Swaps in a minibinder against a Desulfitobacterium heme-binding protein

The target was a heme-binding protein from Desulfitobacterium, or possibly one domain of it.

Target sequence: MQEGGIDLKQVLSMDSINILTSRIVEMALSDGKPPVSMAVCDNHGFLMYFLRMDGAPIRSIELAKNKAYTASRMGTTTEAFHKRLSEEQLNINYFCDSCLTAMPGGTPVVLNNGLIGAVGISGRCPKDDQELADKAVTLILQKLE

Starting binder, a 69-residue minibinder: DSMIEAEMSEIAFFVLSQYPDASEEQLKELFKYYIQNFDYPALKAENNIEELIERMLELFEEYKEYLKQ

Computed backbone of the complex, before any changes:
Amino acid sequence: MQEGGIDLKQVLSMDSINILTSRIVEMALSDGKPPVSMAVCDNHGFLMYFLRMDGAPIRSIELAKNKAYTASRMGTTTEAFHKRLSEEQLNINYFCDSCLTAMPGGTPVVLNNGLIGAVGISGRCPKDDQELADKAVTLILQKLE
Amino acid sequence: DSMIEAEMSEIAFFVLSQYPDASEEQLKELFKYYIQNFDYPALKAENNIEELIERMLELFEEYKEYLKQ
């Protein structure tokens, strides 16, 4: 029953995030690659969830958050953002936002053509960070459908 | 070592994003600077960093070429 409220069906929920986090950690522990930090943010780029696997480097903490933030603010993966900066010959500092990063590993959560959040992964090679972030978003979207 | 490879790859990609037109001499200085001044414990533990610096130059060029695709 949806009496007297706003329909929030296009909002990333903590229940979905909690289920995701256990599955992502299980995958990351089993694939033989370095441990990661993972950040999840809302469609405004504000942090909703953060975890750091044992052994994930200190540098991965803020980088994971910045990757999620960037993916949310740009509406693209941070890998695609990097390609855009290269193709358009833009310095990232022209955006006047020190929280932006072009380091691969951020992936937006898009449902029904609407941005509802983003995931950031850090601790591996850039390509592996991006792959794990993409997998995390796939899991989120499967749960919401 | 997967930890060393992850650290080298991250530095190379980060330096590419900030200094895409840096000369080879500048890149070597930047790679050493990041290894020394930031949280890269696997690279800091290495006794022979010069070979790894050359490897990072290769990674930088690989990523630069990848981004053109």

Every structure and every statement about binding here comes from computational prediction, and nothing was measured.

Step 1 made S2→P/M3→Y at the start of the binder's first helix. With these swaps, predicted affinity climbed. S2 and M3 had both rested against the target's loop residue P34. P2 kept that contact, while Y3 touched P34 and also reached the target's P35. Further along the helix, the binder's E10 no longer sat close to the like-charged D129 of the target. Aromatic rings stack well against prolines, and proline is comfortable in the first turn of a helix, so either swap could have helped. The pair was carried forward into the working design, the best binder so far and the basis for the next step.

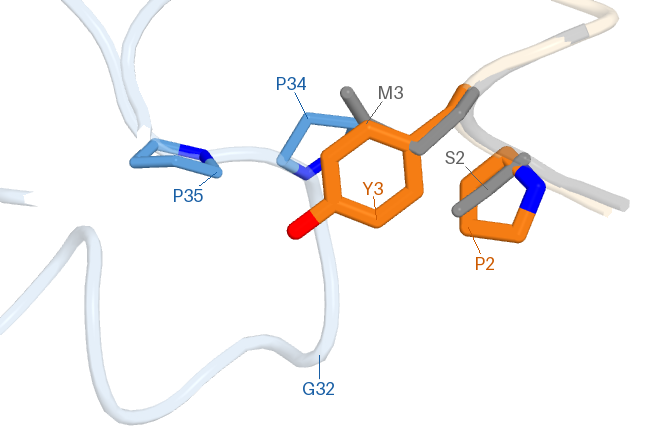
S2→P/M3→Y beside target G32, P34 and P35, with old side chains in gray, new ones in orange and target residues in blue. Only one of the repeated predictions is pictured each time, with dashes for its possible hydrogen bonds; the text goes by what most predictions agree on, which may be fewer bonds.

Step 2 put E10→R/F14→R/L67→Q in the binder: likely a far poorer binder than the working design. E10 had formed a salt bridge with the target's R59, and both E10 and F14 had lain against its M103. L67, in the binder's fourth helix, had touched target H82 and K83. The variant could not be placed on the target with confidence, so its new contacts were unknown. Bringing positive charge toward R59 while giving up two hydrophobic side chains was a plausible cause, though the blame could not be divided. The swaps were dropped.

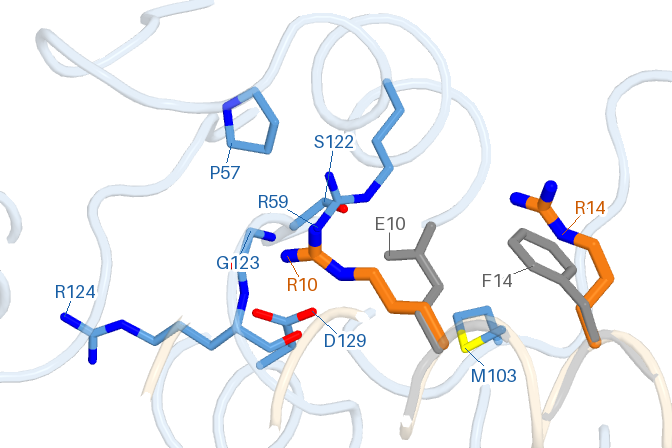
E10→R/F14→R, with the variant laid onto the earlier design's pose, near target R59, M103, R124 and D129.

In step 3, the binder bearing L67→F performed about like the working design in the predictions. The phenylalanine kept the leucine's contacts with target H82 and K83 and extended to E79 on the same target helix. There was evidently room for a ring, but the wider contact brought no clear benefit, and L67 stayed.

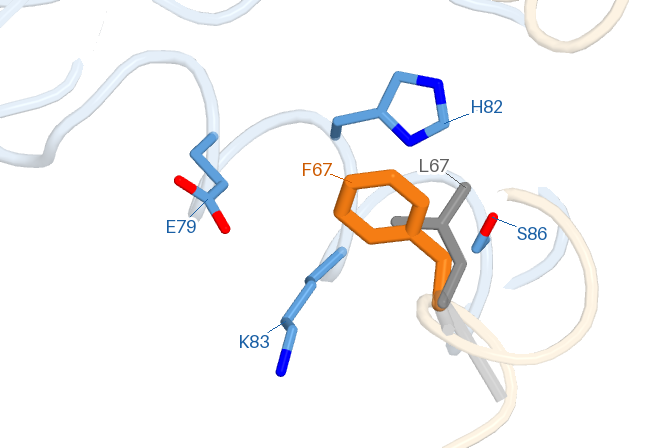
L67→F beside target E79, H82, K83 and S86.

Step 4 tried P2→E/S9→L, after which predicted affinity for the target was reduced. P2 had touched the target's P34, and S9, in the first helix, its C125. No reliable bound arrangement emerged for the variant. Leucine may have been too bulky for the space beside C125, or glutamate a poor partner for P34, but the two possibilities could not be separated. Neither swap was kept.

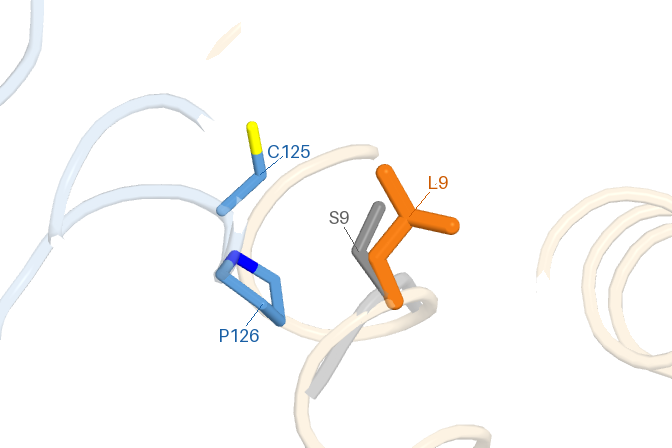
S9→L beside target C125 and P126.

The S17→I variant of step 5 was predicted to be a stronger binder than the working design. The serine, toward the far end of the first helix, had touched only the target's H82. Isoleucine held that contact and added A102 and M103 in a target loop. A branched hydrocarbon side chain probably covered this largely nonpolar patch better than a short hydroxyl-bearing one could. I17 joined the working design.

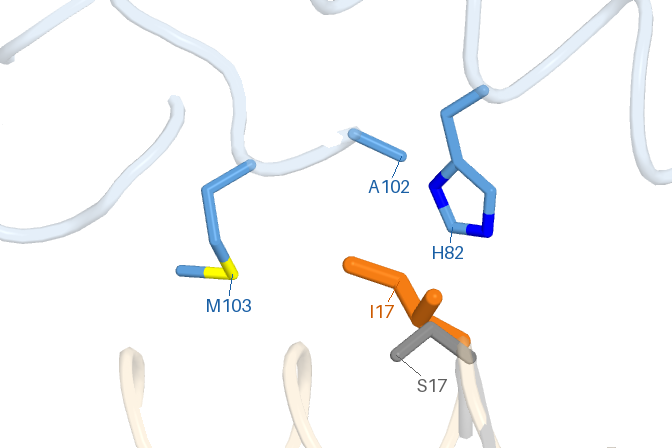
S17→I among target H82, A102 and M103.

Step 6 made L67→F again, now alongside I17. The prediction was that recognition of the target would continue essentially unaltered. F67 once more added target E79 to the H82 and K83 contacts of the leucine. Meanwhile the binder's Y66 stopped leaning on E79, and its E10 settled more closely against the target's R59. These small gains and losses may have cancelled, and the swap was not adopted.

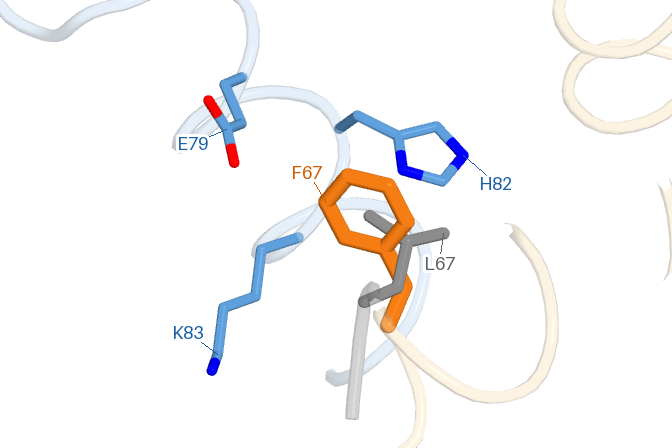
L67→F beside target E79, H82 and K83.

Step 7 made A22→G in the loop after the binder's first helix, and modelled affinity was roughly preserved. Neither alanine nor glycine had any lasting contact with the target. The binder's E10 again lay closer against target R59, with no evident benefit. A position away from the interface apparently tolerated the extra flexibility of glycine, and the working design kept A22.

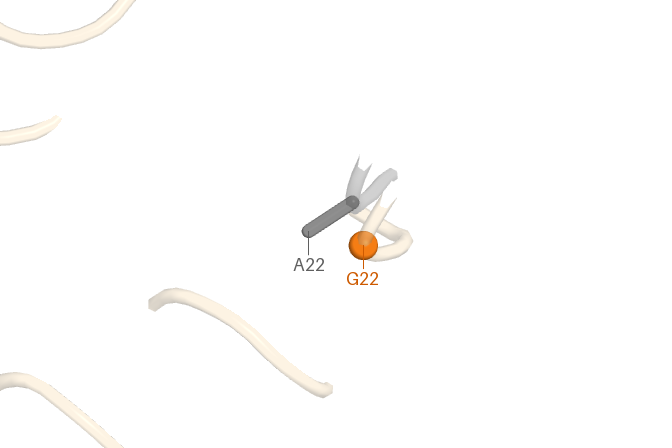
A22→G, with no target residue near enough to be drawn.

Step 8 put E10→Y in the binder: likely a poorer binder than the working design. The tyrosine still touched the target's M103 and reached L63, but it could not reproduce the glutamate's salt bridge with R59. The binder's F14, one helical turn away, lost its own contacts with L63 and M103, and Y66 came off target E79. The new ring therefore seemed to cost a charge pair while merely taking over surface that F14 had already covered. E10 was retained.

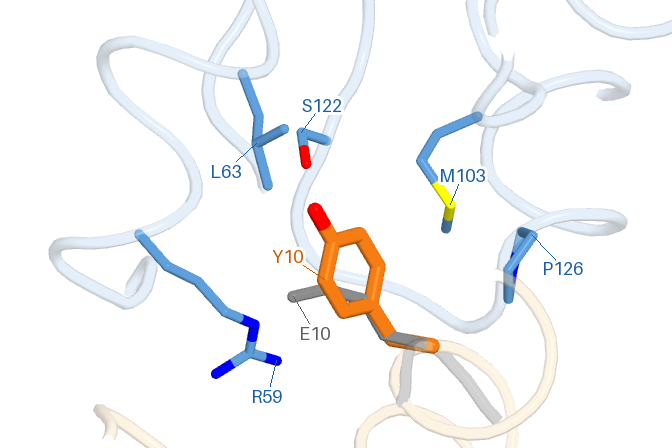
E10→Y near target R59, L63, M103, S122 and P126.

In step 9, the binder bearing I17→S/Y34→Q/L67→F underperformed the working design in the predictions. Where I17 had sat against target H82, A102 and M103, the serine only grazed H82 and A102. Position 34, in the binder's second helix, stayed clear of the target with either residue. F67 touched target E79, H82 and K83 and made a backbone hydrogen bond to S86. Elsewhere the binder's E10 moved against R59, F14 lost L63 and M103, and Y66 lost its packing with E79. Given step 5, giving up the isoleucine was the likeliest cause, although an effect of Y34→Q on the binder's fold could not be excluded. None of the swaps was kept.

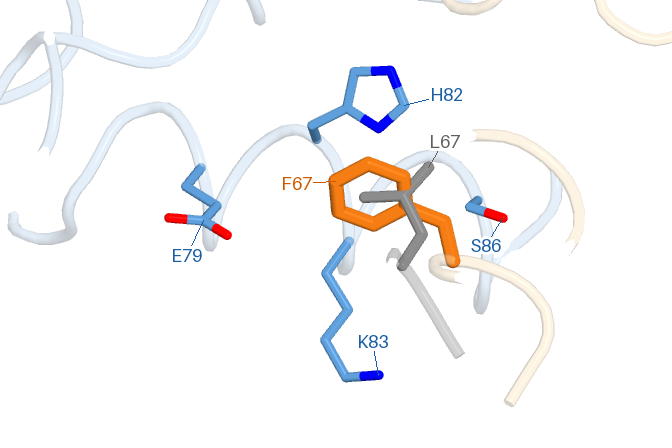
L67→F near target E79, H82, K83 and S86.

Step 10 tried A6→V/F14→M/Y40→N, and computed affinity for the target was sharply reduced. A6 had fitted against the target's R124, F14 against L63 and M103, and Y40, in a binder loop, against R59. The prediction gave no trustworthy placement for this variant. Valine is wider than alanine and less suited to a helix, and the other two swaps each removed an aromatic ring from the interface. Any of these could have mattered, and all were discarded.

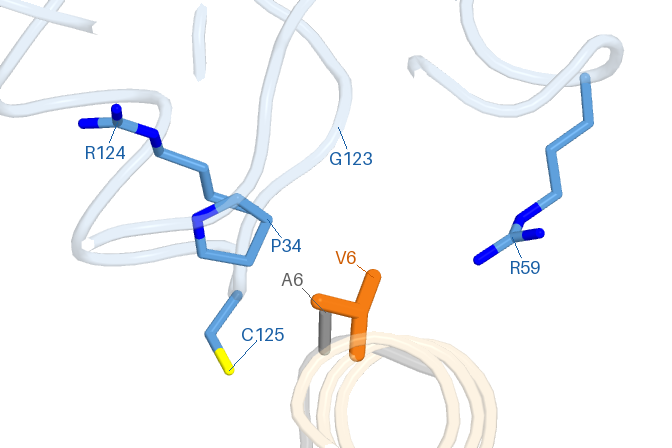
A6→V near target P34, R59, G123, R124 and C125.

The E10→Y/F13→K/F14→Y variant of step 11 was predicted to be a much weaker binder than the working design. These positions lay in the middle of the first helix, with E10 paired to the target's R59, F13 against M103, P104 and P126, and F14 against L63 and M103. How the variant would sit on the target remained uncertain. E10→Y had already been unfavorable alone. The larger loss here suggested a further cost from putting a charged lysine into a nonpolar site, from adding a hydroxyl at position 14, or from both. The working design was left as it stood.

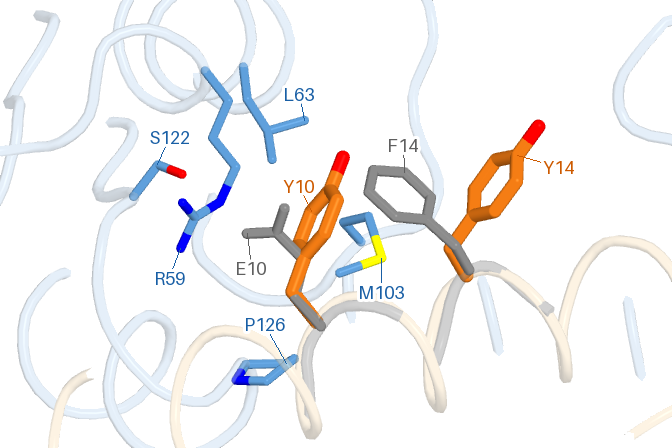
E10→Y/F14→Y, with the variant laid onto the earlier design's pose, near target R59, L63, M103 and P126.

Step 12 made F14→L/Y40→E, and recognition of the target was expected to deteriorate severely. The contacts of F14 with target L63 and M103, and of Y40 with R59, gave way to a complex that could not be modelled with confidence. A glutamate near R59 might look attractive, but it lacks the flat face that tyrosine can offer an arginine, and it would sit next to the binder's acidic D39. Leucine may also have filled the F14 site less well. As in step 10, both rings went together, so neither loss could be singled out. The swaps were rejected.

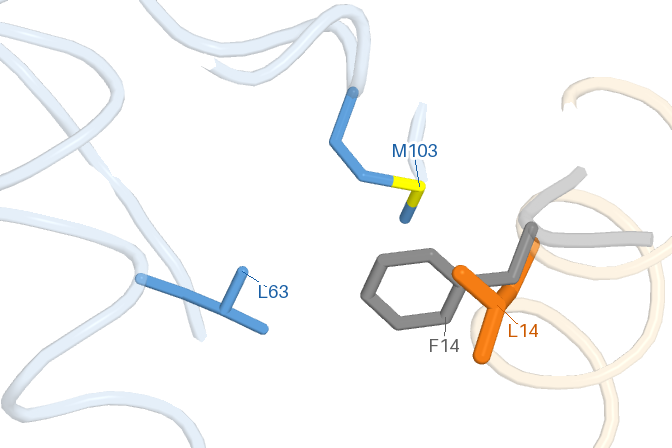
F14→L beside target L63 and M103.

Step 13 made F13→M, and predicted affinity climbed steeply. Methionine touched the same target residues as phenylalanine had, M103, P104 and P126. The only other change was that the binder's Y66 no longer rested on target E79, so the contacts alone did not explain the gain. One possibility was that a slim, flexible, nonpolar side chain settled between the two prolines and M103 more easily than a rigid ring. M13 entered the working design.

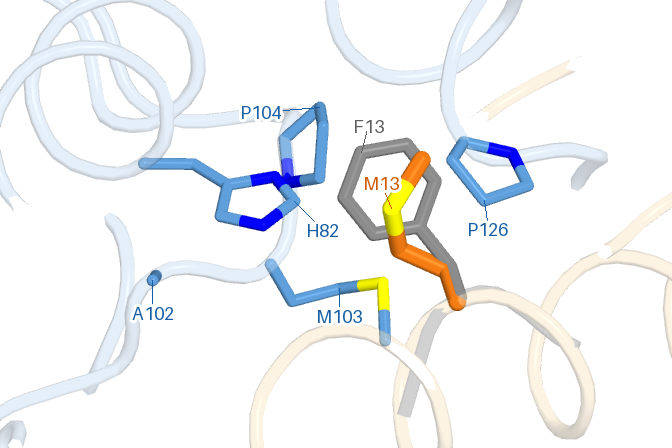
F13→M among target H82, A102, M103, P104 and P126.

Step 14 put A6→G/S9→A in the binder: likely a poorer binder than the working design. A6 had been seated against the target's R124, whereas glycine only brushed R124 and C125. A9 kept the serine's contact with C125. That pointed toward position 6, where glycine removed a contacting methyl group and may have loosened the helix, but the swaps were not tested separately. Neither was carried forward.

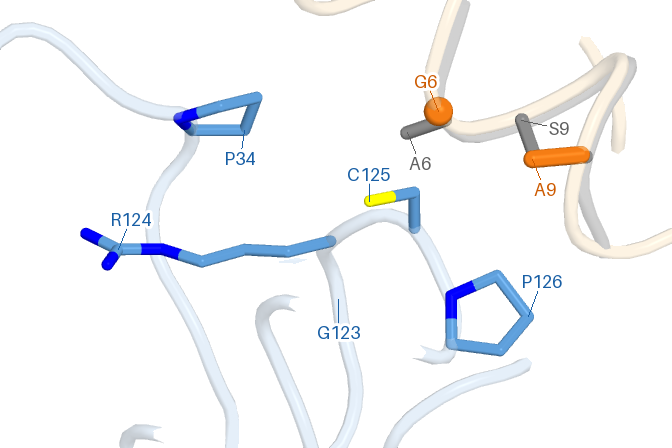
A6→G/S9→A near target P34, G123, R124, C125 and P126.

In step 15, the binder bearing L30→Q/L67→F/K68→S outperformed the working design in the predictions. Position 30, in the second helix, was off the interface before and after. F67 added target E79 to the leucine's H82 and K83 and made a backbone hydrogen bond to S86. K68 had made no consistent contact, and S68 lightly touched S86. The binder's M13 also gained target H82, and Y66 regained E79. The end of the fourth helix may have seated better, perhaps helped by the removal of a positive charge near the target's K83. Still, L67→F alone had been neutral in earlier designs, and the S86 hydrogen bond had also appeared in the unfavorable step 9, so no single swap could take the credit. All three were kept.

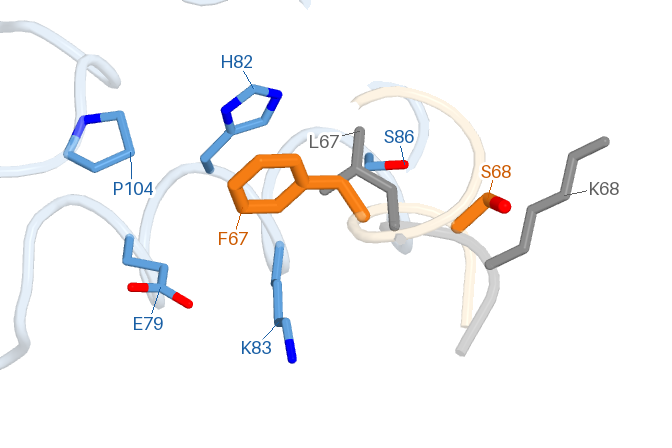
L67→F/K68→S near target E79, H82, K83, S86 and P104.

Step 16 tried S9→G, and predicted affinity for the target was about unchanged. The serine's contact with target C125 gave way to a faint one with P126. The binder's E10 came near the like-charged target D129, while Y66 gained a hydrogen bond to K83. The serine side chain seemed to contribute little, which strengthened the suspicion that A6→G had caused the loss in step 14. S9 stayed.

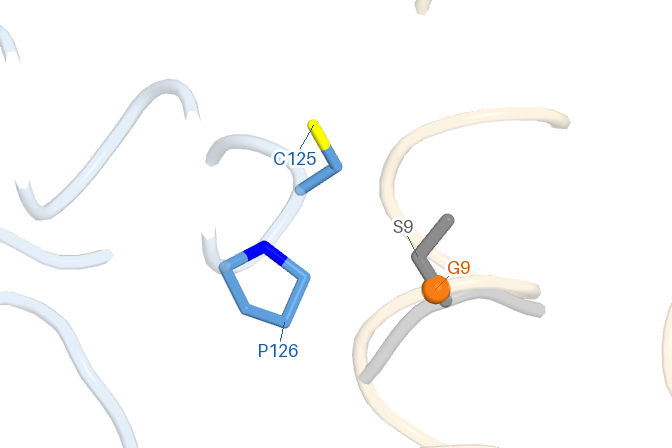
S9→G beside target C125 and P126.

The Y40→L variant of step 17 was predicted to be a weaker binder than the working design. Leucine still touched the target's R59, but the neighboring binder residue D39 lost its packing against that arginine. Nonpolar bulk was apparently not enough. The tyrosine ring may have both interacted with the arginine's positive charge and held the binder's loop in position, which would also fit the results of steps 10 and 12. Y40 was retained.

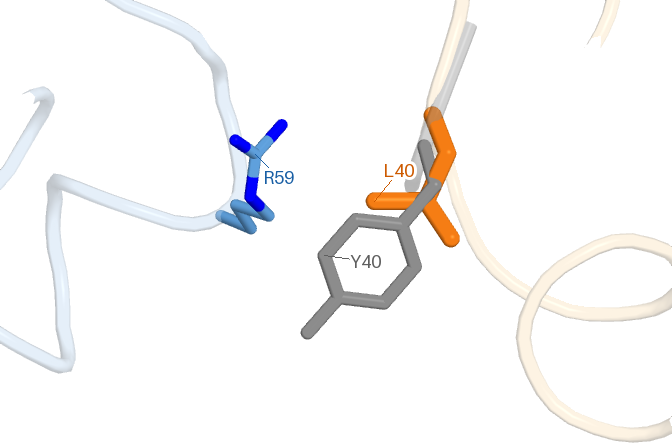
Y40→L beside target R59.

The best design overall was the one from step 15, carrying S2→P/M3→Y/F13→M/S17→I/L30→Q/L67→F/K68→S. It was predicted to bind far better than the starting binder, and its interface was modelled with confidence.

Final sequence: DPYIEAEMSEIAMFVLIQYPDASEEQLKEQFKYYIQNFDYPALKAENNIEELIERMLELFEEYKEYFSQ

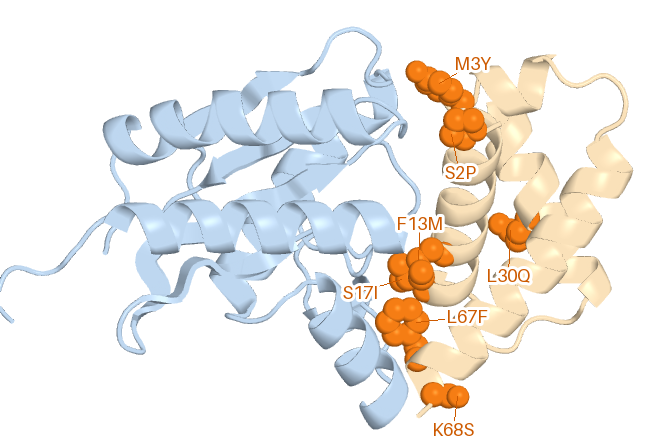
The whole final complex, with the target in pale blue, the binder in pale orange and the side chains that differ from the start as orange spheres.

The predictions favored a binder that surrounded the target's R59 with acidic and aromatic partners. In the final model, the binder's E7 and E10 formed salt bridges with it, Y40 lay against it, and D39 hydrogen-bonded to the backbone of target I58 and R59. They also favored nonpolar cover for the surface around target M103: flexible methionine at binder position 13 against P104 and P126, phenylalanine at 14 against L63, and isoleucine at 17 against H82 and A102, with L16 also touching H82. The clearest single gains came at 13 and 17. The case for F14 was less direct, since every variant that replaced it did far worse but carried other swaps too.

At the edges, the predictions favored P2 with Y3 against the target's P34 and P35, and alanine at 6 against R124. Serine or glycine served about equally at 9. Against the target helix bearing E79, H82 and K83, the binder's Y66 was joined by leucine or phenylalanine at 67, with phenylalanine coming out ahead only together with Q30 and S68. The clearest things to avoid were trading the acid at 10 for a ring and trading the ring at 40 for leucine. On the evidence of combined swaps, the predictions also disfavored positive charge at 10, 13 or 14, a return to serine at 17, glycine or valine at 6, and a bulky side chain at 9.